An aspartate on one strand of our target, an LSM domain protein, makes a good landmark: it puts a negative charge between two aromatic residues, on a stretch of backbone open to pairing with another chain.

The target sequence was: MKLWTYVGKKVKIELTNGKIFTGRAAGFDDEMDNESGEDSIHLDSGKLLYDFDESQIKSIEVLD

We started from this nanobody: QVQLVESGGGLVQAGGSLRLSCAASGRTGRTKYMGWFRQAQGKEREFVATIVLRYGNTYYTNSVKGRFTISRDDATNTVYLQMNSLKPEDTAIYYCAAQRLSGGYIVQDPANVNYWGQGTQVTVSS

Numbering runs sequentially along each chain, without an antibody scheme. Every structure and outcome here came from computation, and none from experiment.

That aspartate was D51. The nanobody's CDR3 paired with the target backbone there and at L49, while CDR1 faced the acidic stretch from D29 to E35, and CDR2 lay over F28 and H42. The starting design was our first baseline.

The first candidate, V52W in CDR2 with R100H in CDR3, looked like a far worse binder in the prediction. V52 had grazed the target's H42 and L49, and R100 had formed a salt bridge with its E35. The variant could not be placed reliably, so we could not separate added bulk from lost charge.

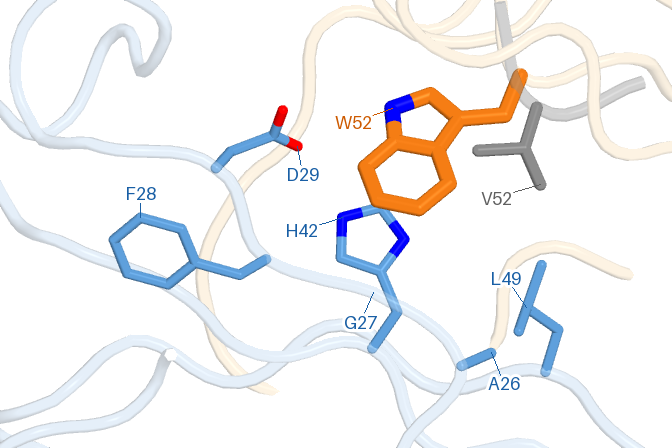
V52W near target H42 and L49, with the old side chain in gray, the new one in orange and target residues in blue. Here and below, any dashes link polar atoms that lie close in one sampled model; the description keeps to bonds found in a majority of the models.

With Y59L in CDR2 and R100H, computed affinity seemed far lower than the baseline's. Leucine still lay against the target's L49 but missed D44, which the tyrosine had reached. H100 touched and hydrogen-bonded to E35 but, being mostly neutral, was probably a poor substitute for a salt bridge.

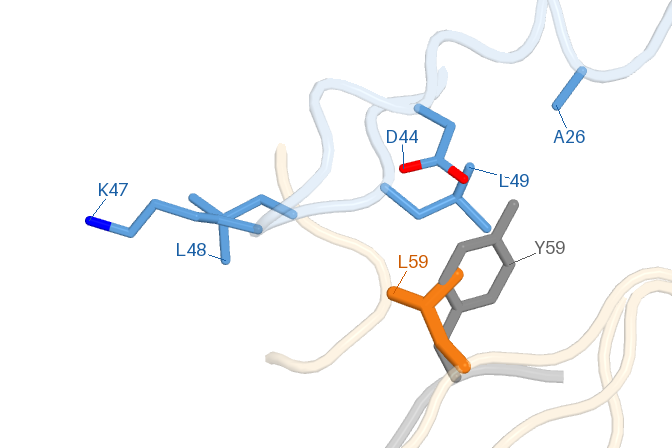
Y59L near target D44 and L49.

V52L with G103S in CDR3 sent predicted affinity sharply down. L52 settled against the target's H42, as did the binder's Y33, while its Y55 lost that contact. S103 only brushed the target's Q56, where glycine had made a backbone hydrogen bond. The larger leucine may have displaced a useful neighbor.

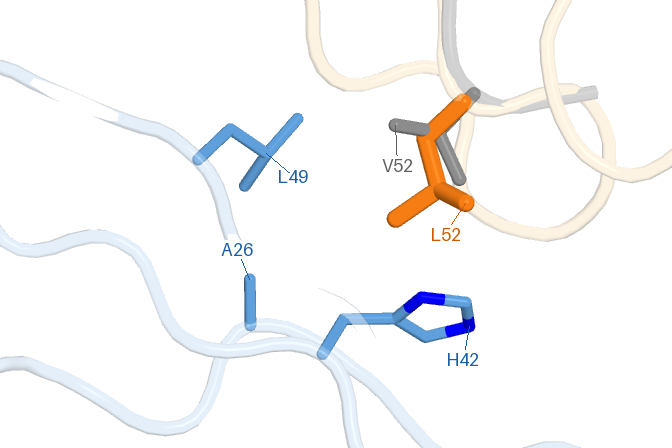
V52L near target H42 and L49.

Carrying V107W and Q108Y in CDR3, the nanobody was expected to bind much less readily. Both original residues had rested on the target's L49 and hydrogen-bonded to its backbone. W107 found no stable contact, and Y108 kept only L48. The loop made new bonds to the target's D51 and D53, but these apparently could not replace the pairing at L49.

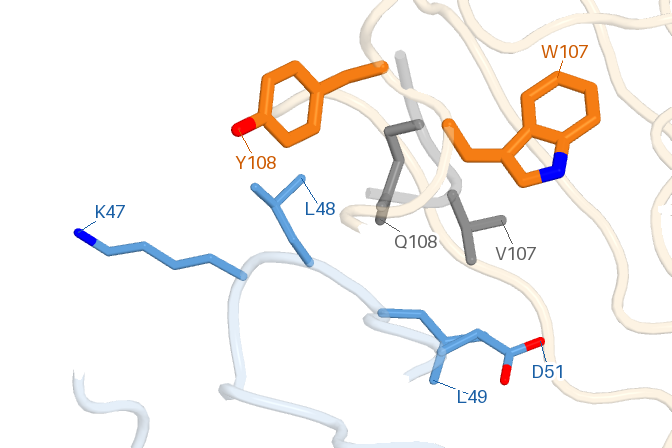
V107W and Q108Y near target L48, L49 and D51.

After Y59H and L101Y in CDR3, modelled affinity was reduced. H59 kept both target partners, D44 and L49, and added a hydrogen bond to D44. Y101, however, lay against E35, whereas leucine had covered D51. The binder's S102 gained hydrogen bonds, but its K32 loosened from the target's D29 and S40, so the rearrangement may have cost more than it returned.

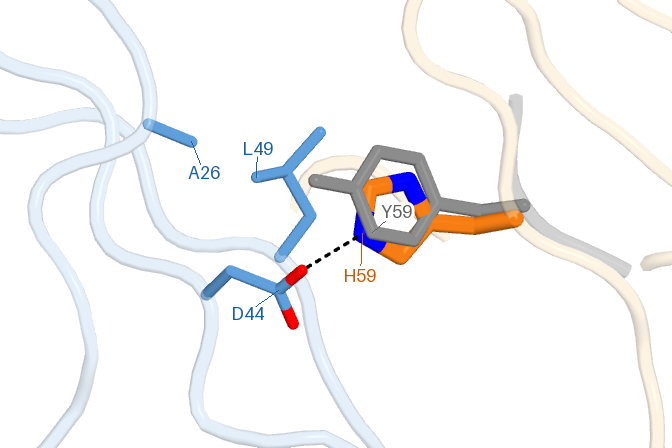
Y59H near target A26, D44 and L49.

The candidate with R30Y in CDR1 and G103T looked like a better binder by calculation. Arginine had touched the target's D33 and N34 and hydrogen-bonded to the M32 backbone. Tyrosine gave up that bond but extended across D33, N34 and E35, and the binder's R100 also nestled against E35. T103 lost the bond to Q56 and found no lasting partner. A broad ring may suit this surface, though neither mutation was tested alone. Both went into the new baseline.

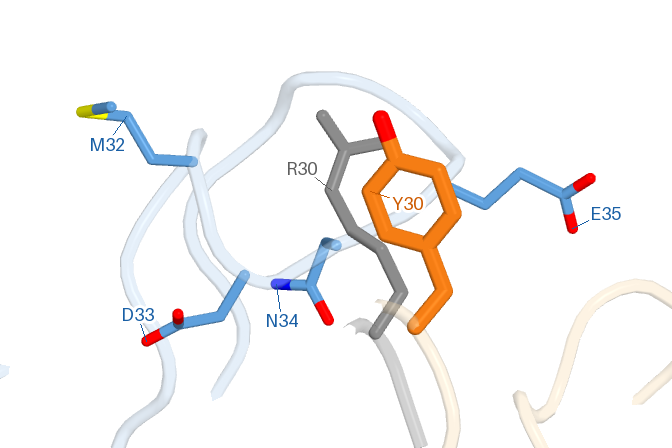
R30Y near target M32, D33, N34 and E35.

With N57Y in CDR2 and Y105H in CDR3, predicted affinity appeared far lower. Y57 merely leaned on the target's A26, whose backbone asparagine had hydrogen-bonded. Y105 had packed among the target's L15, F21, Y50 and F52 and paired with the D51 backbone. The smaller, more polar histidine only skimmed the strand, and the binder's G104 took over the pairing. Leaving that hydrophobic patch uncovered was plausibly costly.

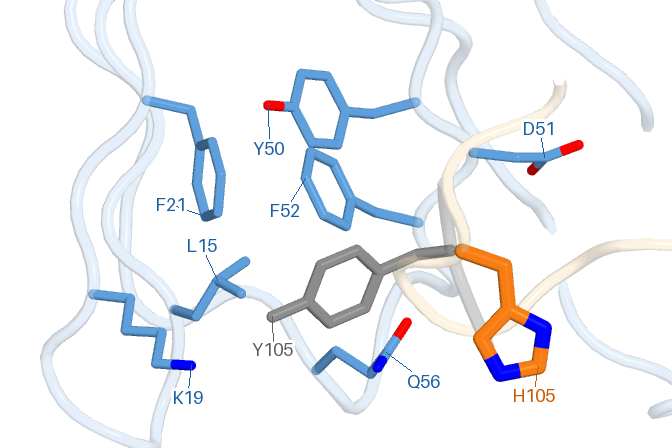
Y105H near target L15, F21, Y50 and F52.

Y30S with Y105R brought a steep fall in computed affinity. The mutations removed one ring from the target's D33 to E35 and another from its hydrophobic patch, where a charge would probably be unwelcome. No trustworthy binding position emerged, so the new contacts were unknown.

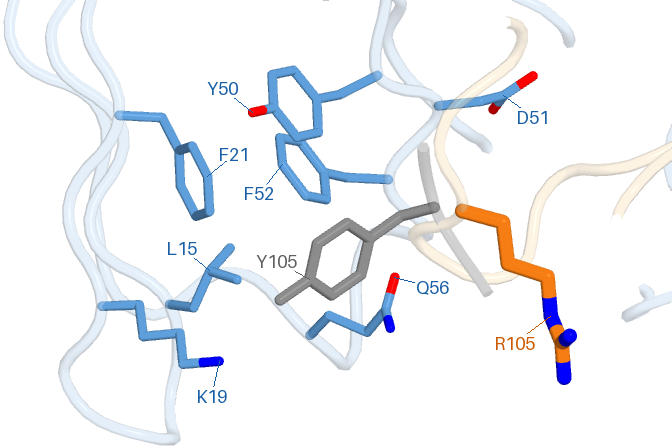
Y105R near target F21, Y50, D51 and F52.

Given Y30S and Y105G, the nanobody was predicted to bind far less readily. S30 hardly reached the target's E35. G105 preserved the backbone bond to D51 but had no side chain to offer the hydrophobic patch. Backbone pairing, it seemed, could not make up for losing both rings.

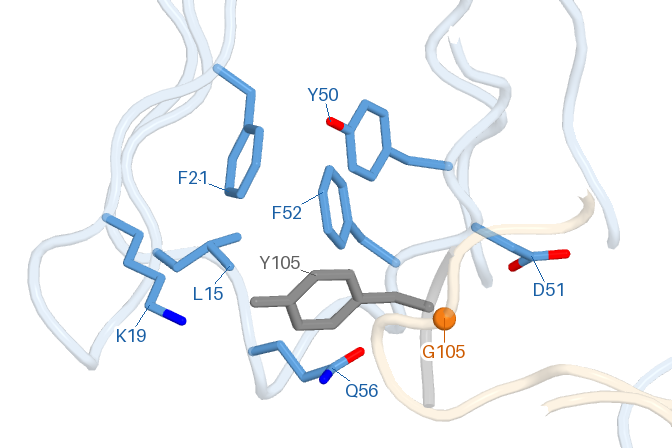
Y105G near target L15, F21, D51 and F52.

Expected affinity after Y30E and Y33I, both in CDR1, was greatly reduced. Y33 had hydrogen-bonded to the target's H42 and D51 while resting on L49 and D51. Isoleucine has no hydroxyl for such bonds, and glutamate brought negative charge toward an acidic stretch. Those explanations remained guesses, since the modelled complex was unreliable.

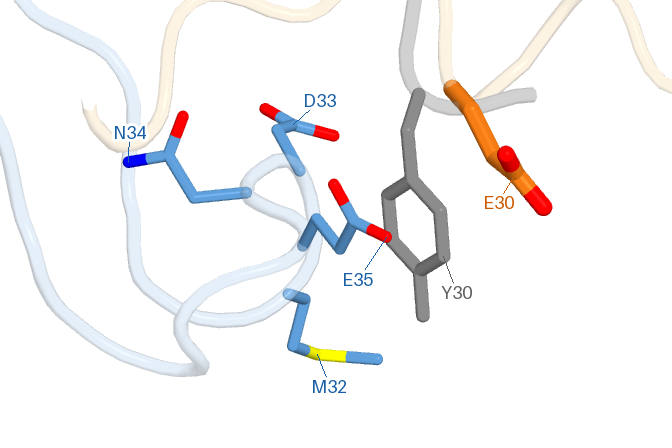
Y30E near target D33, N34 and E35.

The variant with R54I in CDR2 and L101M looked, computationally, like a better binder than the baseline. Isoleucine surrendered a salt bridge with the target's D33 and only grazed D29 and D33, while methionine covered D51 as leucine had. The contacts did not explain the gain, though they suggested this salt bridge was dispensable. We carried both mutations forward.

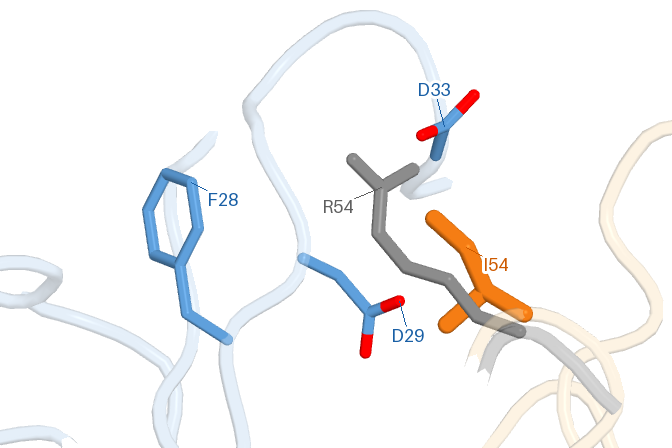
R54I near target F28, D29 and D33.

Y30E with I54Y seemingly left predicted affinity far below this new baseline's. E30 lost the tyrosine's contacts with the target's D33 and N34 and sat against E35, where like charges would be expected to repel. Y54 just brushed D29, offering little in return.

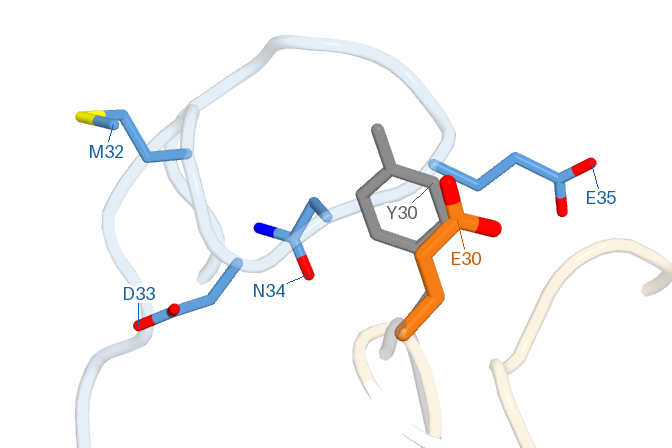
Y30E near target M32, D33, N34 and E35.

With R100W and V107L, computed affinity went a long way down. Tryptophan could not reproduce arginine's salt bridge to the target's E35, and leucine changed the shape of a residue paired with L49. Valine's branching favors extended backbone, which may have mattered, but there was no dependable complex to inspect.

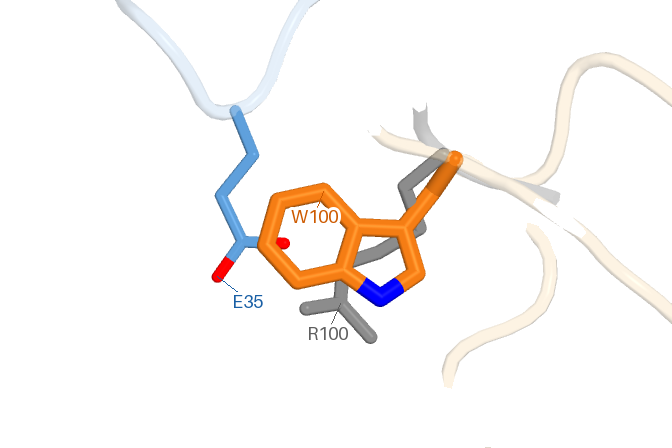
R100W near target E35.

Bearing Y59S and S102Q in CDR3, the nanobody was modelled as binding much less readily. Serine, presumably too short, held neither of the tyrosine's target partners, D44 and L49. Q102 stayed marginal at E35, like the serine before it. The binder's I54 gained contact with D33, but its Q108 no longer packed against L49.

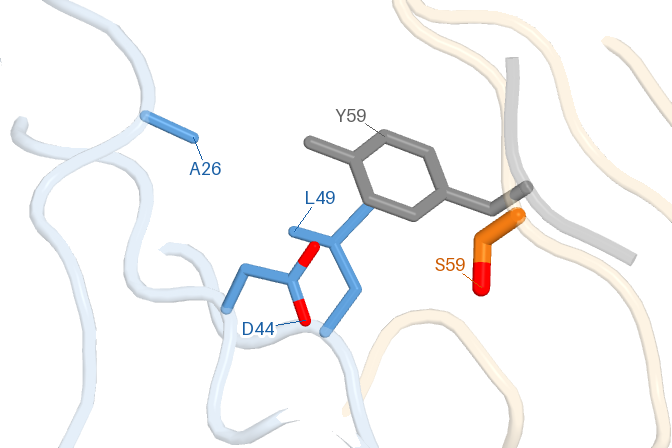
Y59S near target D44 and L49.

Predicted affinity after Y33W and Y105F was much reduced. Both positions stayed aromatic, yet the variant had no convincing placement. Tryptophan may have fitted poorly among the target's H42, L49 and D51. Phenylalanine removed only a hydroxyl at the hydrophobic patch, and we could not tell whether it would be tolerated alone.

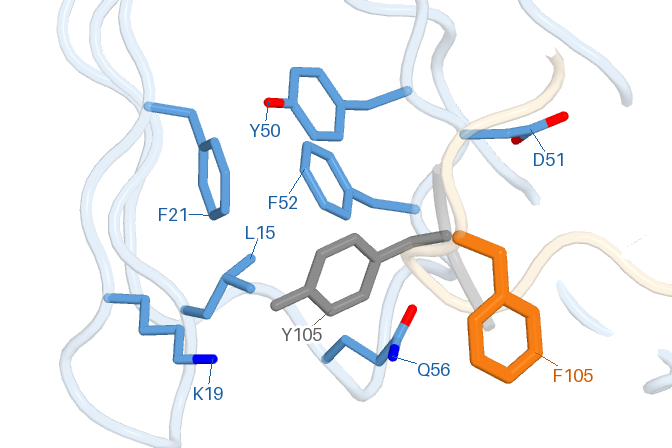
Y105F near target L15, F21, Y50 and F52.

The Y33L and V52F candidate looked like a far worse binder in the calculations. Leucine could not supply tyrosine's hydrogen bonds to the target's H42 and D51, and phenylalanine added bulk beside H42 and L49. Again the position was too uncertain to read contacts, though crowding would fit all three enlargements of V52.

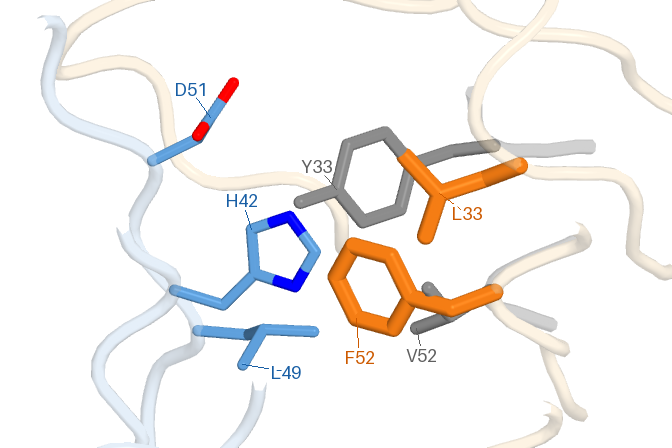
Y33L and V52F near target H42, L49 and D51.

The best design overall therefore combined R30Y, R54I, L101M and G103T, and it was predicted to bind far better than the start, with a confidently modelled interface.

Its sequence was: QVQLVESGGGLVQAGGSLRLSCAASGRTGYTKYMGWFRQAQGKEREFVATIVLIYGNTYYTNSVKGRFTISRDDATNTVYLQMNSLKPEDTAIYYCAAQRMSTGYIVQDPANVNYWGQGTQVTVSS

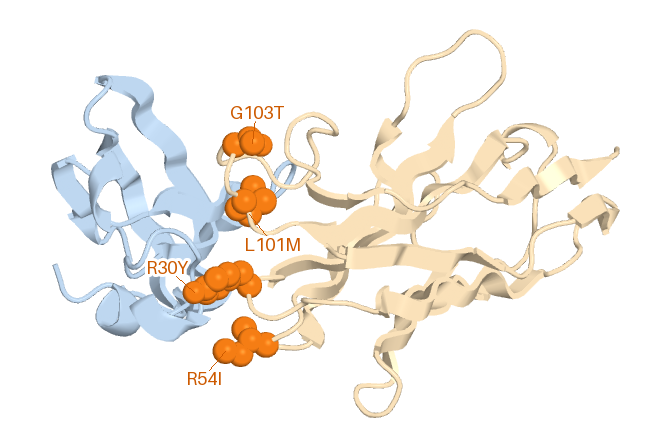
The whole final complex, with the target in pale blue, the binder in pale orange and side chains that differ from the start as orange spheres.

So what did this target want? Mutations always came in pairs, so lessons about single positions remain inferences. The predictions favored a CDR3 that paired with the target's backbone through Y105 and V107, with the tyrosine ring covering L15, F21, Y50 and F52, and with I106 and Q108 lying along L48 to Y50. Over the target's D51, they favored the binder's K32 for a salt bridge, Y33 for a hydrogen bond and a flexible nonpolar side chain such as methionine at 101.

Along the acidic stretch, they favored tyrosine at binder position 30 and arginine at 100, while 54 did not need a charge. In CDR2, the best design kept Y55 over the target's F28 and H42, N57 bonded to the A26 backbone and Y59 spanning D44 and L49. The predictions argued against extra bulk at binder positions 52 and 107, a small or acidic residue at 30, and giving up the tyrosines at 33, 59 or 105.